Mutations in a minibinder directed at a bacterial DUF5679 protein

The target was a bacterial DUF5679 domain-containing protein, possibly represented here by a single domain. Its binding site combined a strand available for backbone pairing with neighbouring strands, helices and loops.

Target sequence: MAILNFPEFTRDSDEFWAAIPMQYREQILSNVFCSRCREAVEIVDYSDAIIKGDLLLKGKCATCGHDVARLVEGS

Starting sequence of the 79-residue minibinder: GSYSKITVIAKGVTFNVDIDDTDKYVTYAIIKDSKGDVIALAQIYKDGMVIIDLMTGVKPEEEVNYKKDIVNEIKRHVQ

Here is the predicted structure of the unmutated complex.
Amino acid sequence: MAILNFPEFTRDSDEFWAAIPMQYREQILSNVFCSRCREAVEIVDYSDAIIKGDLLLKGKCATCGHDVARLVEGS
Amino acid sequence: GSYSKITVIAKGVTFNVDIDDTDKYVTYAIIKDSKGDVIALAQIYKDGMVIIDLMTGVKPEEEVNYKKDIVNEIKRHVQ
């Protein structure tokens, strides 16, 4: 027994991200534009958040460490 | 689909967009500033999912304002 008094929806962005099929998540993480490298790169060390109903991914370019970010809008 | 190019003016700023709509499931877009420099990539899925980089030189808060205009113009063009 326990008093269960925790938020059921404490990580809306994590739920959004987890609901994206794995193959699309791989595409999202591997076709990120890095303005320093001037090419598509992989994003690492990323975090997620919700901004105005969209998923915001923020992280680092795997090649040079420059900040990169993407917005993902669902239907 | 086809390869095409469009110009989008969003919030007074000009973007040049290269569009690859040859794939049945996803439209690929290369977003360039007025100097022709690539600043973002986007993938617009036919099922409605949209993936777009935050554009270089645009503050995160402003990105939402630009995203709608650019994505909507791409969608209008490829319909």

In the starting model, the binder's fifth strand ran alongside target residues Ala69 to Glu73, while its fourth strand and its helix also met the target. All structures and effects described here came from computation, and none was measured experimentally. Each variant was made from the current lead, meaning the best design so far, and compared with it.

The first variant carried phenylalanine in place of Asp53, in the binder's fifth strand. The aspartate lay against target Val32 and Phe33, hydrogen-bonded to the Phe33 backbone and formed a salt bridge with target Arg70. The mutation was predicted to impair binding severely, and the complex could not be modelled reliably. A bulky ring probably could not stand in for the carboxylate's polar interactions.

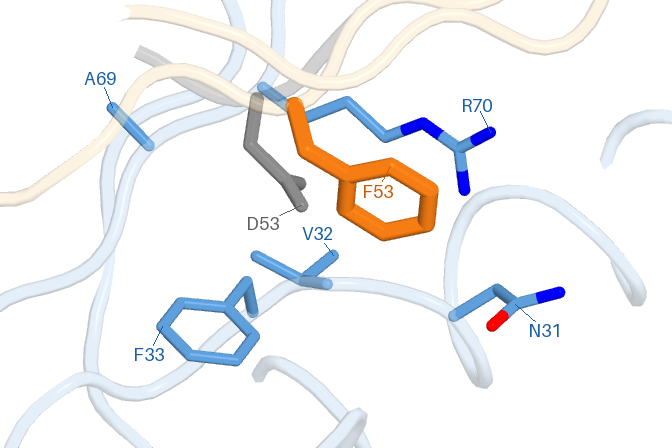
Phenylalanine (orange) in place of binder Asp53 (gray), with target Val32, Phe33 and Arg70 among the residues in blue. The close-ups each come from a single predicted structure, whose polar contacts are dashed; only those that persist from model to model count as bonds in the text.

Leucine in place of Asp53 put a branched side chain closer to the aspartate's size beside the same target residues. It too was expected to hurt greatly, and no dependable binding arrangement emerged. This suggested that the lost charge and hydrogen bonding mattered more than bulk.

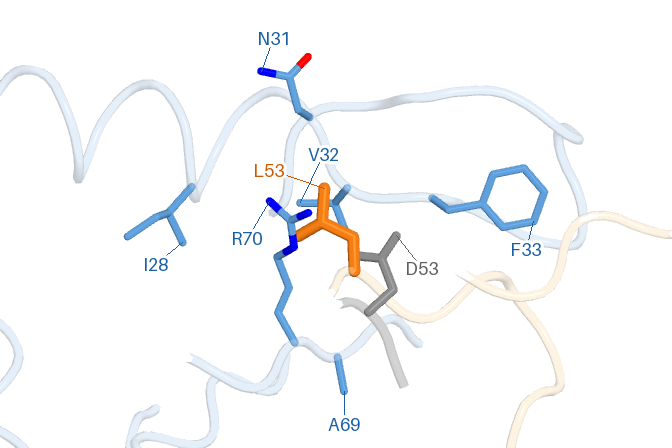
Leucine in place of binder Asp53, overlaid on the earlier design's pose, near target Val32, Phe33 and Arg70.

Tryptophan in place of Leu41 altered a fourth-strand residue that rested on target Phe33 and Ala40. This mutation was predicted to improve binding, and the variant became the current lead. The tryptophan touched only Phe33, whose ring may suit a broad aromatic partner. Elsewhere, binder Asp47 reached target Tyr24 and binder Thr56 hydrogen-bonded to target Ser35, while some hydrophobic contacts disappeared, so the benefit may have been partly indirect.

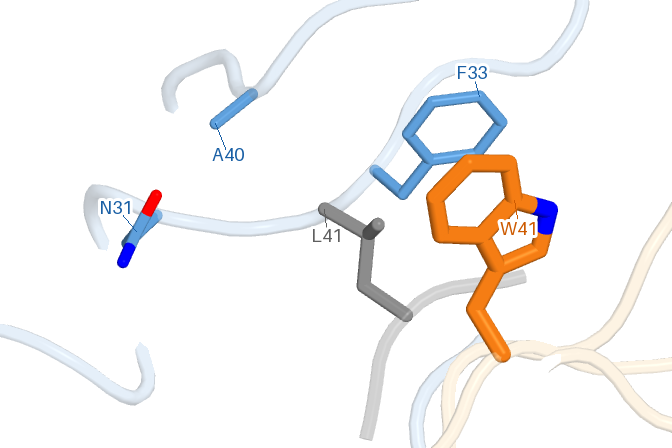
Tryptophan in place of binder Leu41, with target Asn31, Phe33 and Ala40.

Further along that strand, aspartate was introduced in place of Tyr45, which lay against target Tyr24 and hydrogen-bonded to target Gln27. The change was expected to hurt. The aspartate made no lasting contact, and binder Asp47 and Met49 also lost touch with Tyr24. The aromatic ring probably helped hold this part of the binder against the target helix.

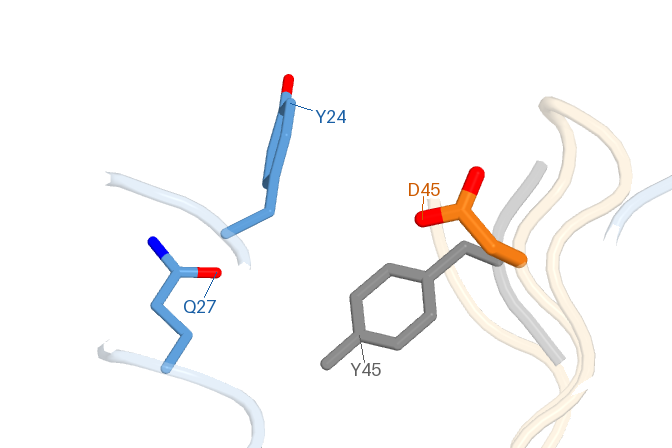
Aspartate in place of binder Tyr45, with target Tyr24 and Gln27.

Phenylalanine in place of Ile52 changed a fifth-strand residue whose backbone paired with that of target Leu71. Predicted binding was essentially unchanged, and the mutation was not kept. The phenylalanine preserved the hydrogen bond and added side-chain contact with Leu71, but binder Asp53 lost its packing against target Val32, possibly cancelling any gain.

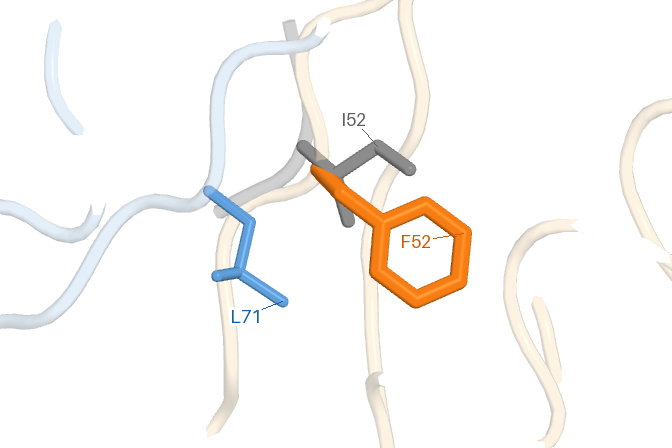
Phenylalanine in place of binder Ile52, beside target Leu71.

Another fifth-strand variant had proline in place of Leu54. The leucine formed a backbone hydrogen bond with target Ala69 and nestled against both Ala69 and Leu71. The mutation was predicted to impair binding sharply, and the binder could not be placed with confidence. Proline lacks an amide hydrogen and constrains the backbone, so it likely disrupted the strand pairing.

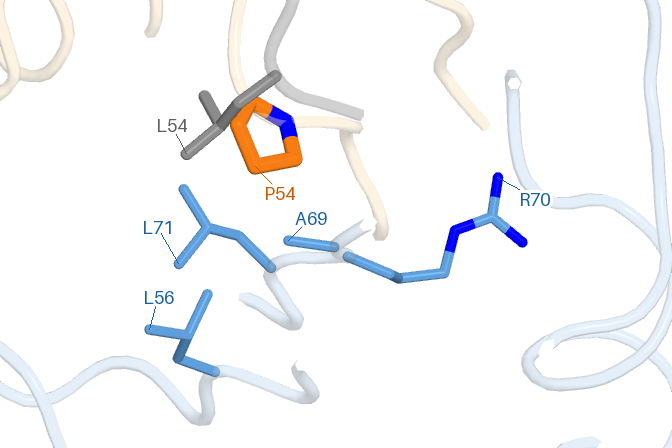
Proline in place of binder Leu54, with target Leu56, Ala69, Arg70 and Leu71.

In the binder's helix, phenylalanine was tested in place of Glu61, which touched target Ile51. It was expected neither to help nor to hurt, and was not retained. The ring found no stable partner, and binder Thr56 lost its hydrogen bonds to target Ser35 and His66, suggesting that these contacts contributed little.

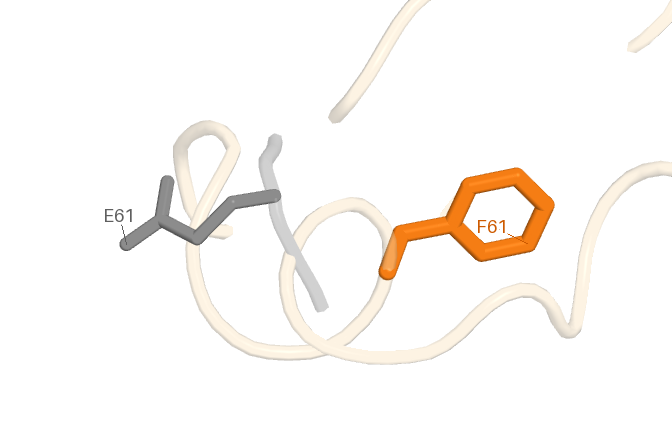
Phenylalanine in place of binder Glu61, with the old binder overlaid on the new pose and no target residue near enough to draw.

Methionine in place of Asp53 brought a flexible side chain to the binder position that engaged target Val32, Phe33 and Arg70. Predicted binding was greatly impaired, with no credible model of the complex. Flexibility apparently could not make up for the missing carboxylate.

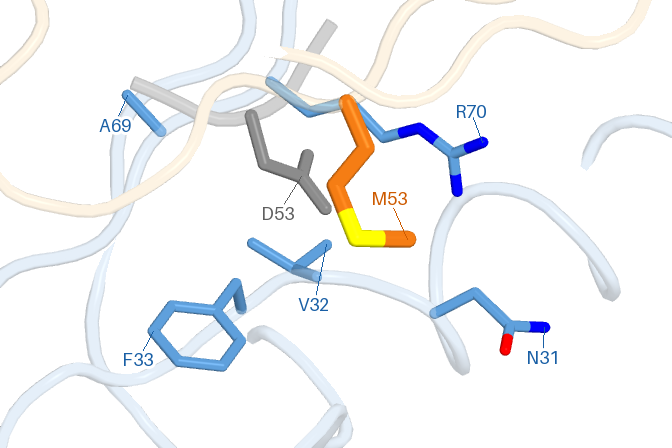
Methionine in place of binder Asp53, near target Val32, Phe33 and Arg70.

Asparagine in place of Trp41 exchanged the binder's large ring on target Phe33 for a small polar group. This was expected to hurt, so the tryptophan stayed. The asparagine still touched Phe33, but hydrogen bonds from binder Tyr45 to target Gln27 and from binder Thr56 to target Ser35 were lost. Like the comparison with leucine, this pointed to a preference for a large aromatic surface.

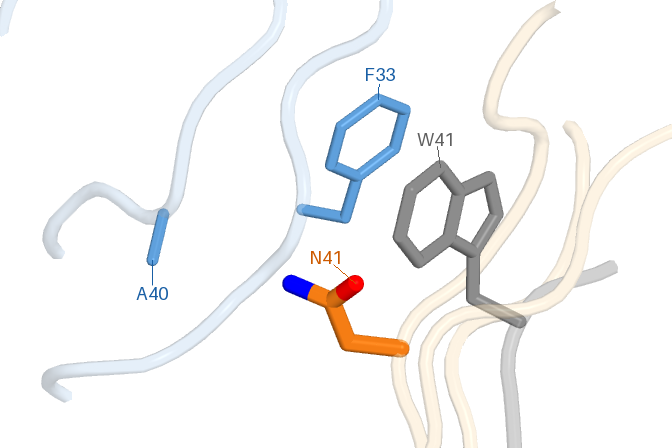
Asparagine in place of binder Trp41, with target Phe33 and Ala40.

Glutamine was next put in place of Val50, a fifth-strand residue that lay against target Glu73 and paired with its backbone. The mutation was predicted to impair binding drastically, leaving no trustworthy bound structure to explain why. One possibility was that valine, which favors strands, supported the local shape needed for pairing.

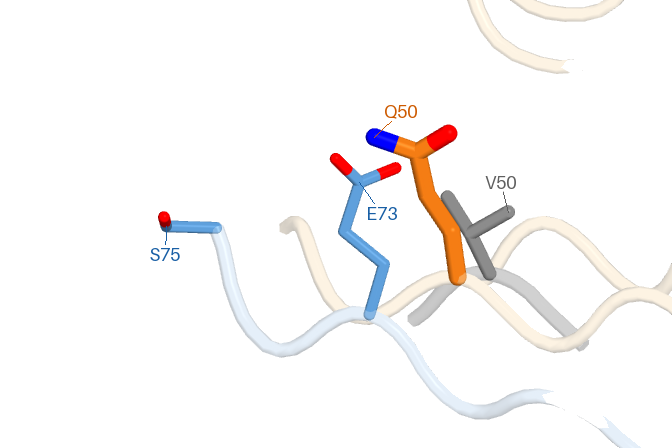
Glutamine in place of binder Val50, with target Glu73 and Ser75.

Valine in place of Leu54 shortened the binder side chain that covered target Ala69 and Leu71. It was expected to hurt, and was set aside. The backbone hydrogen bond to Ala69 survived, but the packing on both residues did not. Valine was probably too short in this setting, and new contacts elsewhere, including a salt bridge from binder Glu61 to target Lys58, did not compensate.

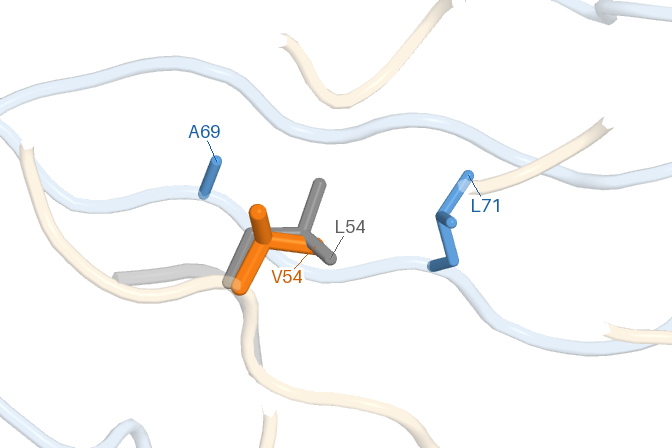
Valine in place of binder Leu54, with target Ala69 and Leu71.

Phenylalanine in place of Glu63 changed a residue of the binder's helix that had no persistent contact with the target. The mutation was predicted to improve binding and joined Trp41 in the current lead. The ring settled against target Leu71, as did binder Val64, and binder Lys67 gained packing against target Glu73. Fuller burial of the hydrophobic Leu71 was the likely reason.

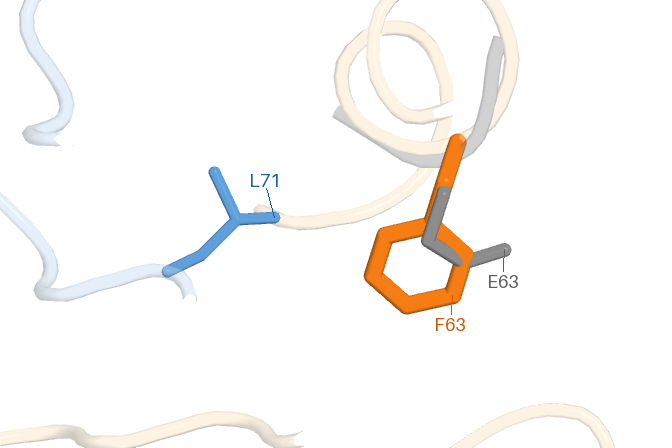
Phenylalanine in place of binder Glu63, beside target Leu71.

A helical turn away, leucine was tried in place of Lys67, which formed salt bridges with target Asp54 and Glu73 and also leaned on the latter. The substitution was expected to hurt. Leucine kept the packing on Glu73 but could form neither salt bridge, suggesting that this acidic patch favored a positive charge.

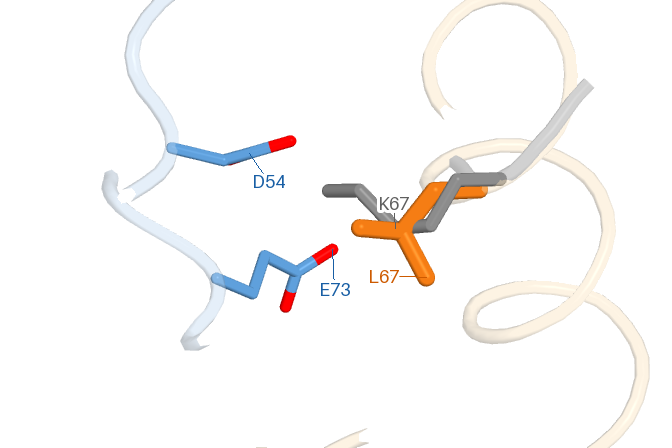
Leucine in place of binder Lys67, with target Asp54 and Glu73.

Leucine in place of Asp53 was tested again, now in the binder carrying Trp41 and Phe63, where the aspartate still engaged target Val32, Phe33 and Arg70. It was once more predicted to impair binding severely. This time a complex could be modelled, and the leucine touched those same residues without the salt bridge or the hydrogen bond to the Phe33 backbone. Filling the space was apparently no substitute for those polar interactions.

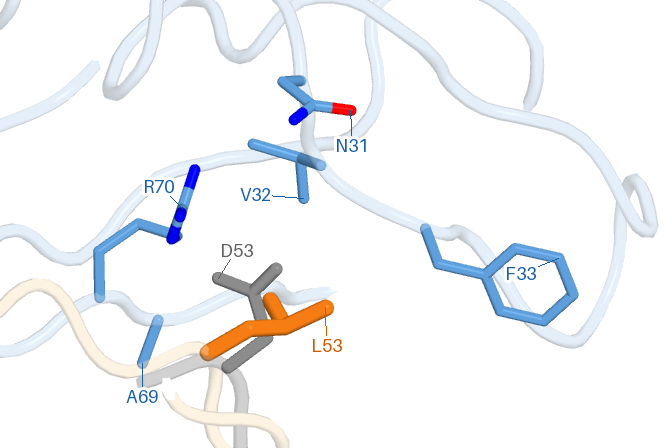
Leucine in place of binder Asp53, with target Asn31, Val32, Phe33, Ala69 and Arg70.

Valine in place of Leu54 was also repeated in this lead, where the leucine still covered target Ala69 and Leu71. Here predicted binding stayed about the same, and the leucine was kept. The valine retained the backbone bond to Ala69 and now reached Leu71, although binder Phe63 lost its own contact there. Contact between position 54 and Leu71 may explain why the shorter residue was tolerated this time.

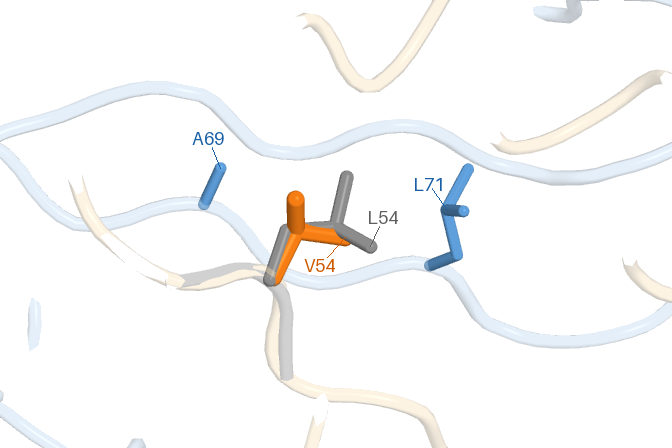
Valine in place of binder Leu54, shown beside target Ala69 and Leu71.

Phenylalanine in place of Tyr45 removed the hydroxyl from the binder residue that lay on target Tyr24 and hydrogen-bonded to target Gln27. No appreciable effect on binding was expected, and the current lead stood. The ring stayed on Tyr24 without the bond to Gln27. Taken with the aspartate variant, this implied that the ring mattered more than the hydroxyl.

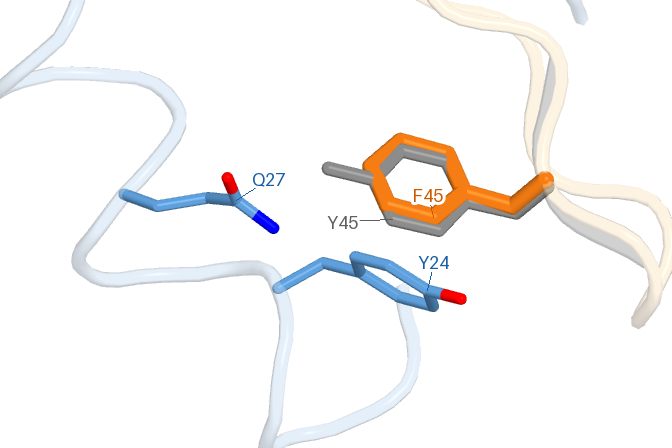
Phenylalanine in place of binder Tyr45, with target Tyr24 and Gln27.

The best design overall carried tryptophan in place of Leu41 and phenylalanine in place of Glu63. Together these were predicted to improve binding greatly over the start, and the interface was modelled with confidence.

Final sequence: GSYSKITVIAKGVTFNVDIDDTDKYVTYAIIKDSKGDVIAWAQIYKDGMVIIDLMTGVKPEEFVNYKKDIVNEIKRHVQ

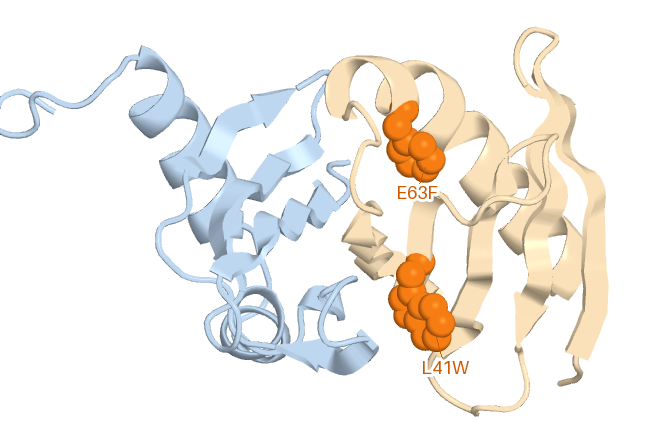
The whole final complex, with the target in pale blue, the binder in pale orange, and binder Trp41 and Phe63 as orange spheres.

The predictions favored a binder strand that paired through positions 50, 52 and 54 with the backbone of target Glu73, Leu71 and Ala69. Within it, they favored aspartate at 53, facing target Arg70 and the Phe33 backbone, and valine at 50. Binder position 52 accepted isoleucine or phenylalanine, while leucine was the most dependable choice at 54, with valine tolerated only in the lead carrying Phe63.

Around that strand, the models favored aromatic binder residues: tyrosine or phenylalanine at 45 against target Tyr24, phenylalanine at 63 against target Leu71, and tryptophan at 41, although its contact with target Phe33 was not among those seen in the final model. They also favored lysine at binder position 67, opposite target Asp54 and Glu73. The binder changes to avoid, on these predictions, were hydrophobic replacements for the charges at 53 and 67, small polar residues at 41 and 45, glutamine at 50 and proline at 54.